Researcher: The target is 2-hydroxy-3-oxopropionate reductase from Nocardia, possibly just one domain of it. The site spans several helices, neighbouring loops and the C-terminal tail.

The target sequence is: MATIGFIGLGAMGSRCVRRLLVGNTVCGTNRTPDKAAGLVARGMIWRETPRHVTRPVDIIFTMVSDDTALRAVHEGPDGILAGLRHGQIVVDMSTVGPETVAELADRVESRGAHMVSAPVSGSVPAAAEGSLVILAGGPFDAVTAIEPLLYRMGRQVAYVGTRTQALTLKLAMNVALANQVLAFSEALMLAEKAGIDPAQAASVMVDSPIGSPALQVRAPMALHLPHRAWFDMRAMRKDLGLARETAAGLGMQMATATTASDAVDHAVDHGYGHRDLAGLYAALHGRAPATDTSIRIRP

The starting 81-residue minibinder is: MFPEYADSTYIVVLLRMGDYVYFMVYLDETEELLWIFRIPYEDFYPDGDEDNYDLPIEFVIDFIKEKTGNTSDNIEVEVLN

A model of the two together, with the target as the first chain:
Amino acid sequence: MATIGFIGLGAMGSRCVRRLLVGNTVCGTNRTPDKAAGLVARGMIWRETPRHVTRPVDIIFTMVSDDTALRAVHEGPDGILAGLRHGQIVVDMSTVGPETVAELADRVESRGAHMVSAPVSGSVPAAAEGSLVILAGGPFDAVTAIEPLLYRMGRQVAYVGTRTQALTLKLAMNVALANQVLAFSEALMLAEKAGIDPAQAASVMVDSPIGSPALQVRAPMALHLPHRAWFDMRAMRKDLGLARETAAGLGMQMATATTASDAVDHAVDHGYGHRDLAGLYAALHGRAPATDTSIRIRP
Amino acid sequence: MFPEYADSTYIVVLLRMGDYVYFMVYLDETEELLWIFRIPYEDFYPDGDEDNYDLPIEFVIDFIKEKTGNTSDNIEVEVLN
Repeated sequence: MATIGFIGLGAMGSRCVRRLLVGNTVCGTNRTPDKAAGLVARGMIWRETPRHVTRPVDIIFTMVSDDTALRAVHEGPDGILAGLRHGQIVVDMSTVGPETVAELADRVESRGAHMVSAPVSGSVPAAAEGSLVILAGGPFDAVTAIEPLLYRMGRQVAYVGTRTQALTLKLAMNVALANQVLAFSEALMLAEKAGIDPAQAASVMVDSPIGSPALQVRAPMALHLPHRAWFDMRAMRKDLGLARETAAGLGMQMATATTASDAVDHAVDHGYGHRDLAGLYAALHGRAPATDTSIRIRP
Repeated sequence: MFPEYADSTYIVVLLRMGDYVYFMVYLDETEELLWIFRIPYEDFYPDGDEDNYDLPIEFVIDFIKEKTGNTSDNIEVEVLN
């Protein structure tokens, strides 16, 4: 039984809260309160600000979209930093830059608290099922203390090492994902241009030695692109940018991540920003996405 | 479990890809894609009647029950395609 704060109630965060509510007290907040009613009905205690979430709890989770949002929930008179007490653990589950987390961690630790990075791999349904893969980094004793809570949300918790190492591994995994989907999409377009039925070509590739669990779901999405993304182009653009910045700081070049970044930038520029990464296939054709938002009406 | 899905209506898009039929399962209310799974074509159409959706609907309902722990008969599915 733990008293938990959770800041960031988007698609992923709200599913994580539902998992944590079983057997724990959860206080939560979000910049916009419209998604909180269902969680309050399930027993989550709403608070107006990150500071008010932080004060009464032992462990504070954050799950936000980017570095700017992470700073925003920490900083200012209503932020996490203003509410921190000695001995608390801050657990950021966002995918953000290692340098941003290092700076925030210094400020968290200066107040006698601890900070863990625990970025996740998995879709929104995986969060709801408690089957995320969680990459934890930070002080070993702090990670050990929160590990039972992480297993409420994930089927696998890997202690990677430092916060920077956990975040770097997450970024590396997303480079591989982007490259995989881009390579698949380009190969599929080659087959299509040669007169091969795309559904047949996709099936052969998915069920061959070059297939993967990622392609097994992304191939059908590429052929019938959902309006609501599992992982959208803007999020991947951000992660590829962070990966390339991290690589530059380590003195390495990322040729394929650069190619994937260019393809994702092109897709965003052509209206695919909120569409799933699987939309790279459609974007390679140079077409804007359909403006109709209902799956019942498809061209 | 996922009690929030217990009485929901679902939309399923069927995509034939080679020897499989893929099921893309959406929540009707939000059009959020929840799950993707596949069945061998011959298990889906054992007598070749592609106009009969009874077996596809049965498979989807069974899958939803497994994923959510919902044992009720209140699950509704609309097939597209």

Modeller: All structures and binding effects here are computed, not measured. Each variant is compared with the reference, the best design so far.

Researcher: Would valine in place of the binder's Leu33 make binding weaker or stronger?

Modeller: Weaker, the prediction says. This loop leucine rests against the target's Met221, Pro226 and Trp230. Valine keeps the backbone hydrogen bond to Trp230 but loses Met221, probably because it is too short.

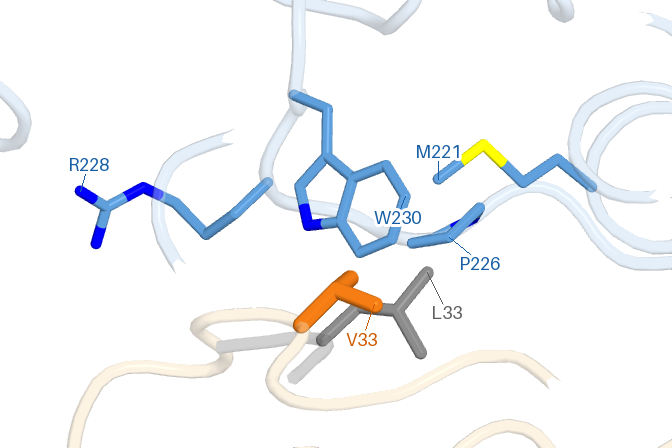
Valine in place of Leu33 near Met221, Pro226 and Trp230, with the old side chain gray, the new orange and target residues blue. Here and below, any dashes link polar atoms that lie close in one sampled model; some don't hold up in repeat predictions, and the text doesn't count them.

Researcher: Does glutamate in place of the binder's Ile36 make a weaker or stronger partner?

Modeller: Far weaker, as modelled. From the third strand, isoleucine meets the target's Val217, Pro220, Met221 and Trp230. Glutamate loses Met221 and Trp230, and burying its charge on this hydrophobic patch is likely costly.

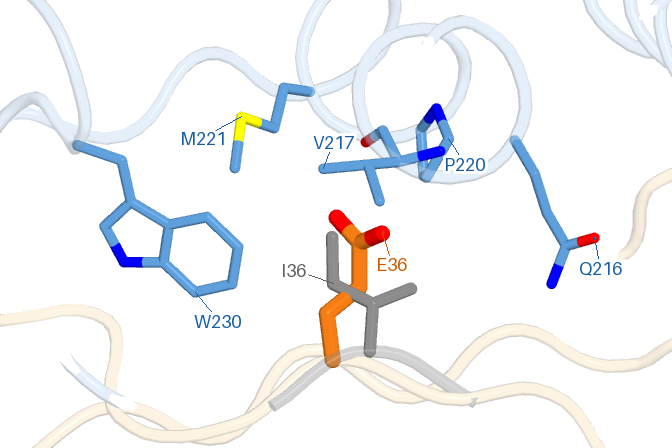
Glutamate in place of Ile36, with target Val217, Pro220, Met221 and Trp230.

Researcher: How would you categorise isoleucine in place of the binder's Glu31?

Modeller: Affinity-reducing, by prediction. The loop glutamate hydrogen-bonds to the target's Ser294 and the backbone of Ile295. Isoleucine lies against Ile295, but that apparently cannot make up for the lost bonds.

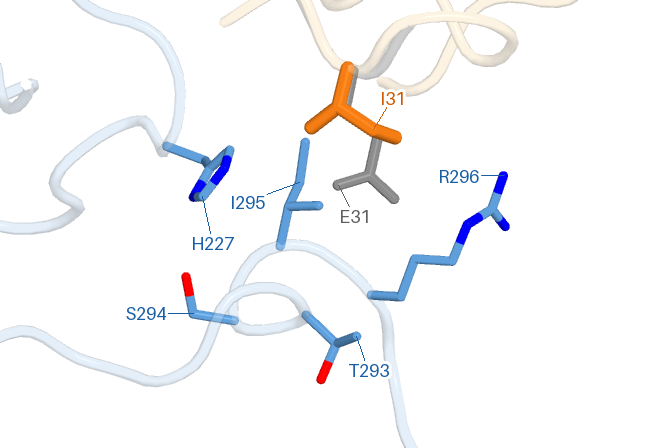
Isoleucine in place of Glu31, with target Ser294 and Ile295.

Researcher: Is glutamine in place of the binder's Leu33 bad news for binding?

Modeller: Yes, predicted binding falls. Glutamine holds on to the target's Trp230 but loses Met221 and Pro226. Together with valine, this suggests the position needs both reach and hydrophobic character.

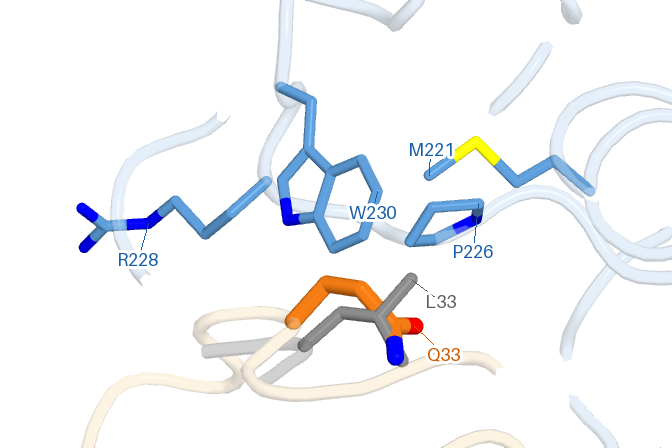
Glutamine in place of Leu33, with target Met221, Pro226 and Trp230.

Researcher: Would phenylalanine in place of the binder's Tyr10 bind more weakly or more strongly?

Modeller: More strongly, by prediction, so this becomes the reference. The first-strand tyrosine has no stable target contact. Phenylalanine nestles against the target's Ile297 and forms a backbone hydrogen bond with it, while binder Val77 also gains Ile297. Removing the hydroxyl may let the tail settle alongside the strand.

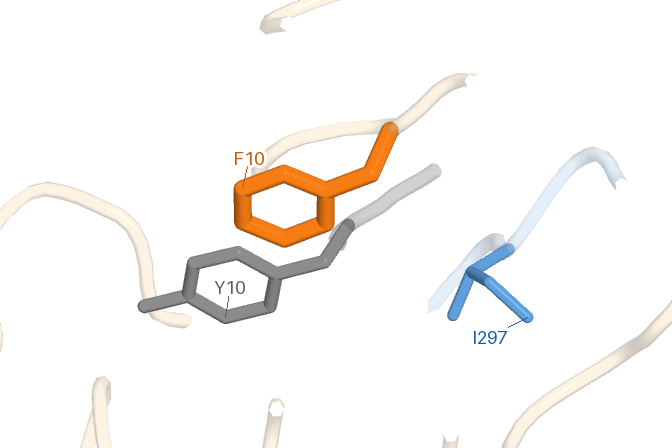
Phenylalanine in place of Tyr10, with target Ile297.

Researcher: With threonine in place of Val13, is the binder a weaker or stronger partner?

Modeller: Apparently neither in the model, so valine stays. Both touch the target's His224 from the first strand. Threonine adds contact with Asp292 and a hydrogen bond to Ser294, which may only repay the cost of taking its hydroxyl out of water.

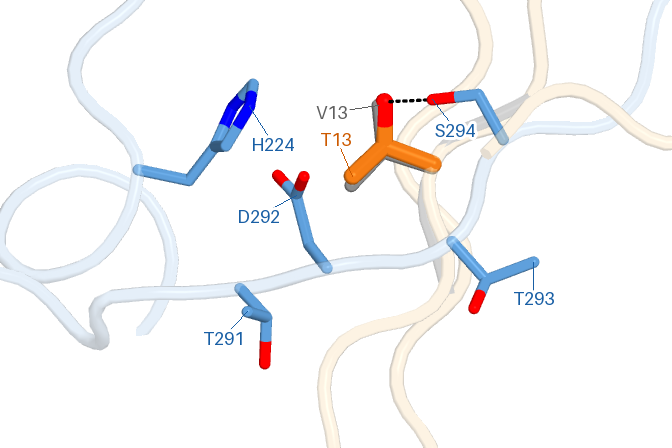
Threonine in place of Val13, with target His224, Asp292 and Ser294.

Researcher: Which category fits isoleucine in place of the binder's Val60?

Modeller: Affinity-neutral, as computed, and the reference stands. Either side chain reaches from the helix to the target's Ile297; the extra carbon finds no new partner.

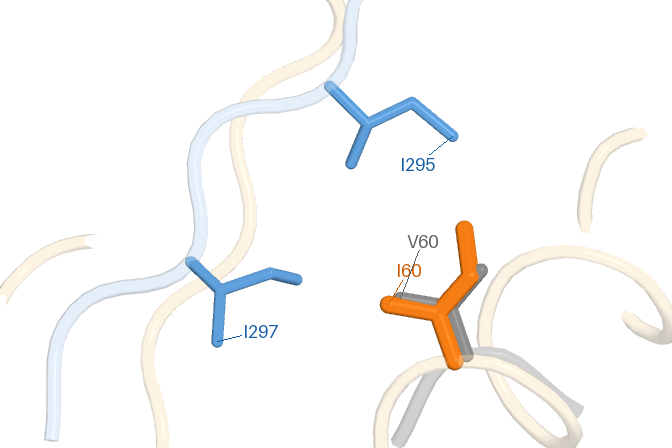
Isoleucine in place of Val60, with target Ile295 and Ile297.

Researcher: Is arginine in place of the binder's Thr30 bad news?

Modeller: Yes, very bad for predicted affinity. The loop's backbone hydrogen bond to the target's Arg228 disappears, and arginine only grazes His227 and Ser294. Binder Phe10 and Val12 also lose their backbone bonds to the tail. A long, positive side chain may fit poorly near Arg228.

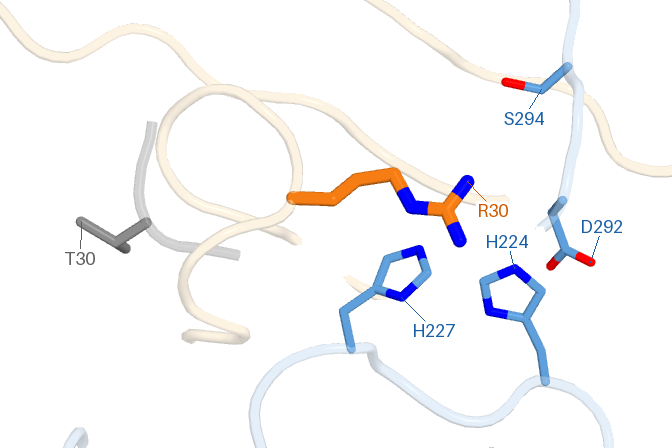
Arginine in place of Thr30, with the old binder overlaid on the new pose and target His227 and Ser294 shown.

Researcher: Would arginine in place of the binder's Glu78 weaken or strengthen binding?

Modeller: Weaken it, the model suggests. This fourth-strand glutamate forms salt bridges with the target's Arg296 and Arg298, plus a backbone bond with Arg296. Arginine keeps no lasting contact and the binder shifts, plausibly through charge repulsion.

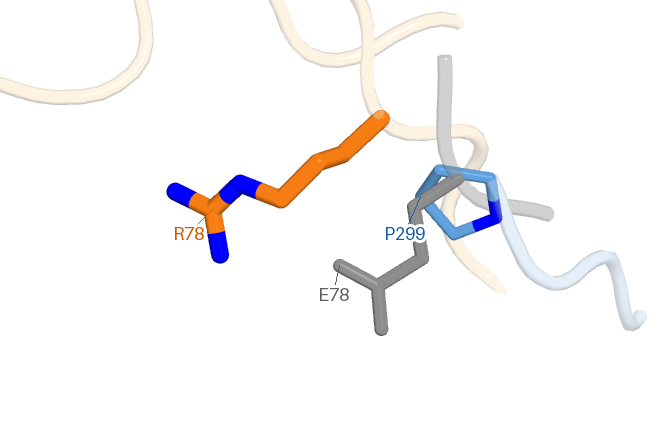
Arginine in place of Glu78, with the old binder overlaid on the new pose and target Pro299 shown.

Researcher: Does aspartate in place of the binder's Ile75 give a weaker or stronger partner?

Modeller: Neither, it appears from the prediction, so it is not kept. The loop isoleucine only brushes the target's Ile297, Arg298 and Pro299. Aspartate leans on Pro299 without forming a salt bridge, so little seems lost or gained.

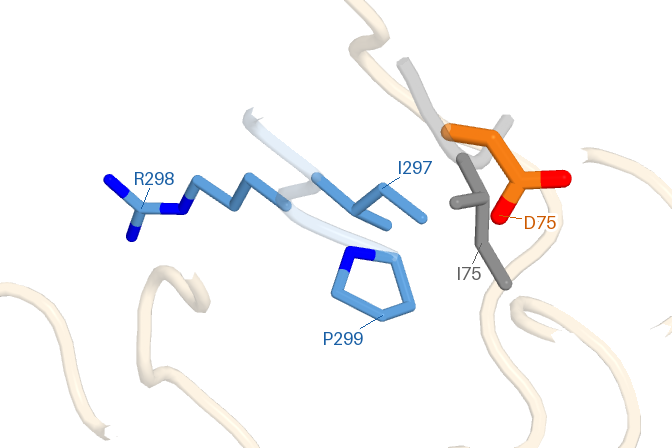
Aspartate in place of Ile75, with target Ile297, Arg298 and Pro299.

Researcher: How does methionine in place of the binder's Ile36 classify?

Modeller: As affinity-neutral in the model; isoleucine stays. Methionine keeps the target's Val217 and Met221 and, relative to the current reference, trades Trp230 for Pro220. Set beside glutamate, this suggests hydrophobicity matters more here than exact shape.

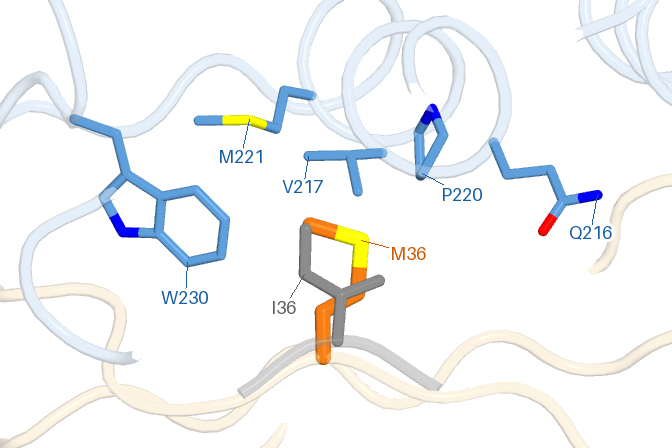
Methionine in place of Ile36, with target Val217, Pro220, Met221 and Trp230.

Researcher: Is tyrosine in place of the binder's Glu4 bad news for binding?

Modeller: Yes, it is expected to weaken binding. The loop glutamate forms a salt bridge with the target's Arg18, whereas tyrosine finds no settled partner. Backbone bonds from binder Phe10 and Val12 to the tail also vanish, so the cost may extend beyond the charge pair.

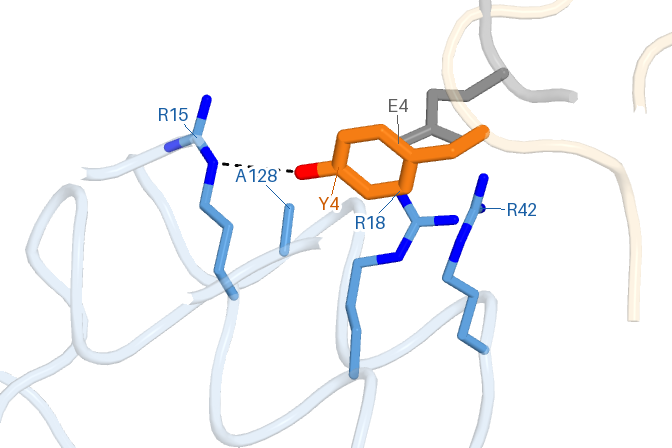
Tyrosine in place of Glu4, with target Arg15, Arg18 and Arg42.

Researcher: Would alanine in place of the binder's Val77 bind more weakly or more strongly?

Modeller: More strongly, according to the model, and it joins Phe10 in the reference. Valine presses on the target's Ile297 from the fourth strand; alanine just skims Ile295, Arg296 and Ile297. The contacts don't explain the gain, though a smaller side chain might relieve crowding.

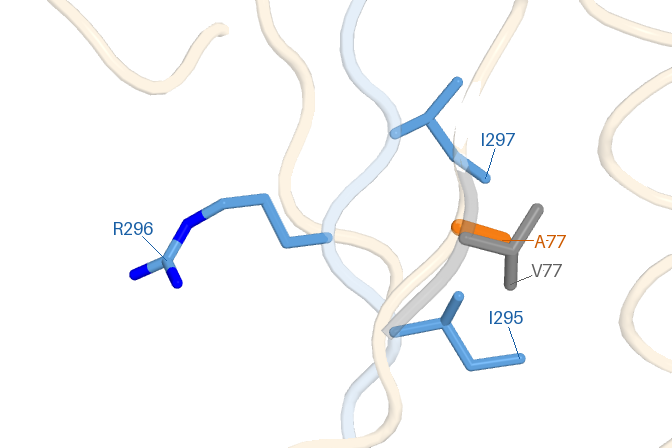
Alanine in place of Val77, with target Ile295, Arg296 and Ile297.

Researcher: With leucine in place of Ile75, is the binder a weaker or stronger partner?

Modeller: About equal, as predicted, so the reference holds. Leucine turns a glancing contact into packing against the target's Ile297. Binder Ile64 gains that residue too, but Phe10 loses it, so the changes may cancel.

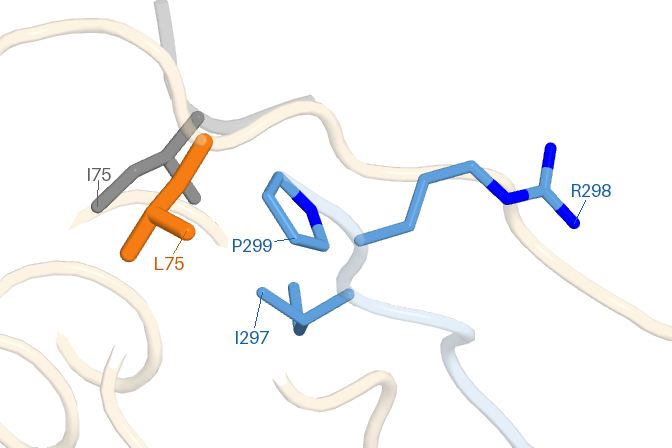
Leucine in place of Ile75, with target Ile297, Arg298 and Pro299.

Researcher: How would you categorise leucine in place of the binder's Phe44?

Modeller: Affinity-enhancing, by prediction, and it is carried forward. Neither residue at this loop position contacts the target consistently. Elsewhere, binder Ile36 gains the target's Pro220 and binder Ile64 gains Ile297. The effect is presumably indirect, perhaps through the binder's own packing.

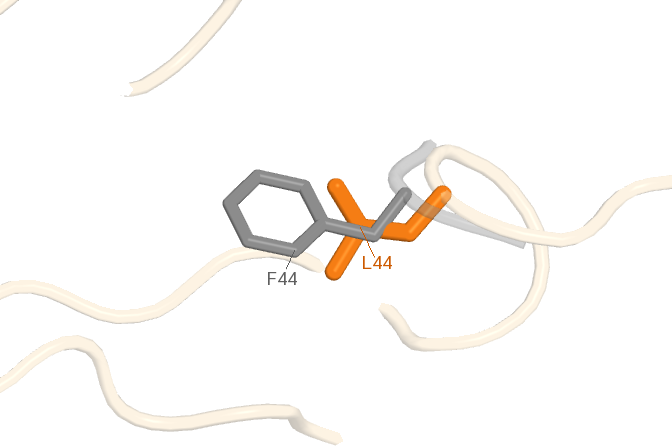
Leucine in place of Phe44, with no target residue close enough to show.

Researcher: Is phenylalanine in place of the binder's Tyr5 bad news?

Modeller: Neither good nor bad for computed binding, so tyrosine stays. Both rings at this loop position scarcely reach the target's Arg15, and the hydroxyl seems to contribute little.

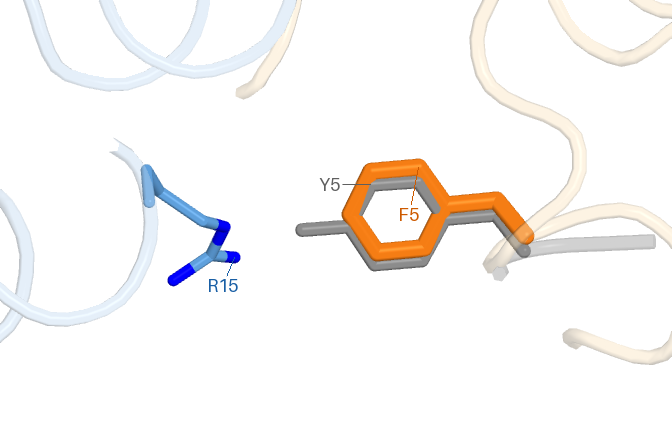
Phenylalanine in place of Tyr5, with target Arg15.

Researcher: Would glutamine in place of the binder's Met24 make binding weaker or stronger?

Modeller: Roughly equal in the prediction, so methionine remains. From the second strand, it covers the target's Pro220, Met221 and His224. Glutamine keeps only His224 but hydrogen-bonds to its backbone, which may offset the lost packing.

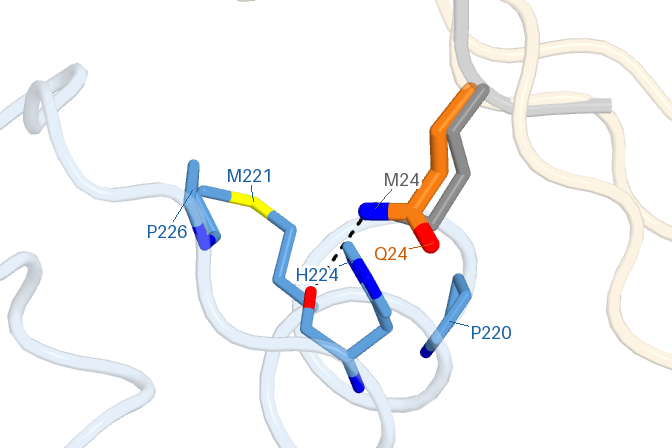
Glutamine in place of Met24, with target Pro220, Met221 and His224.

Researcher: Which design comes out best overall?

Modeller: The one with phenylalanine in place of Tyr10, alanine in place of Val77 and leucine in place of Phe44. It is predicted to bind far better than the start, with a confidently modelled interface.

Its sequence is: MFPEYADSTFIVVLLRMGDYVYFMVYLDETEELLWIFRIPYEDLYPDGDEDNYDLPIEFVIDFIKEKTGNTSDNIEAEVLN

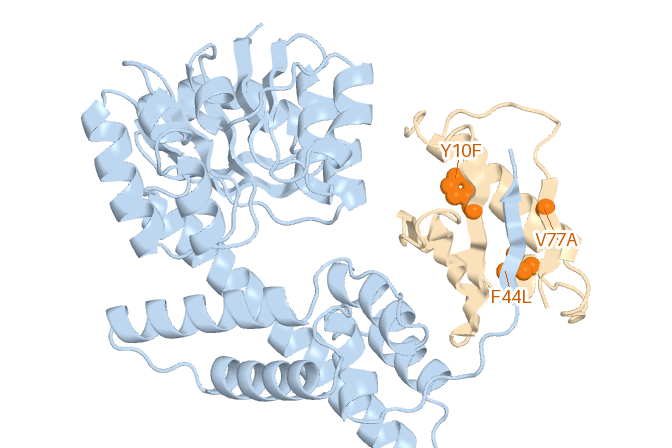
The final complex, with the target pale blue, the binder pale orange and side chains that differ from the start as orange spheres.

Researcher: What does this target want from a binder?

Modeller: The predictions favor hydrophobic cover for the target's Val217, Pro220, Met221, Pro226 and Trp230, with leucine at binder position 33 and isoleucine or methionine at 36. Binder Met17 extends that cover towards Ala202 and Leu223, though no variant tests it.

They also favor backbone pairing between the binder's first and fourth strands and the target's tail, from Thr293 to Arg298. Phenylalanine suits binder position 10 and a small side chain suits 77, while leucine at 44 seems to help indirectly. Binder Glu4 and Glu78 supply negative charge for the target's arginines, and position 31 prefers glutamate to isoleucine. Binder positions 5, 13, 24, 60 and 75 tolerate the replacements tried.

The changes to avoid, on these predictions, are a shorter or polar side chain at binder position 33, negative charge at 36, arginine at 30, and giving up the glutamates at 4, 31 and 78.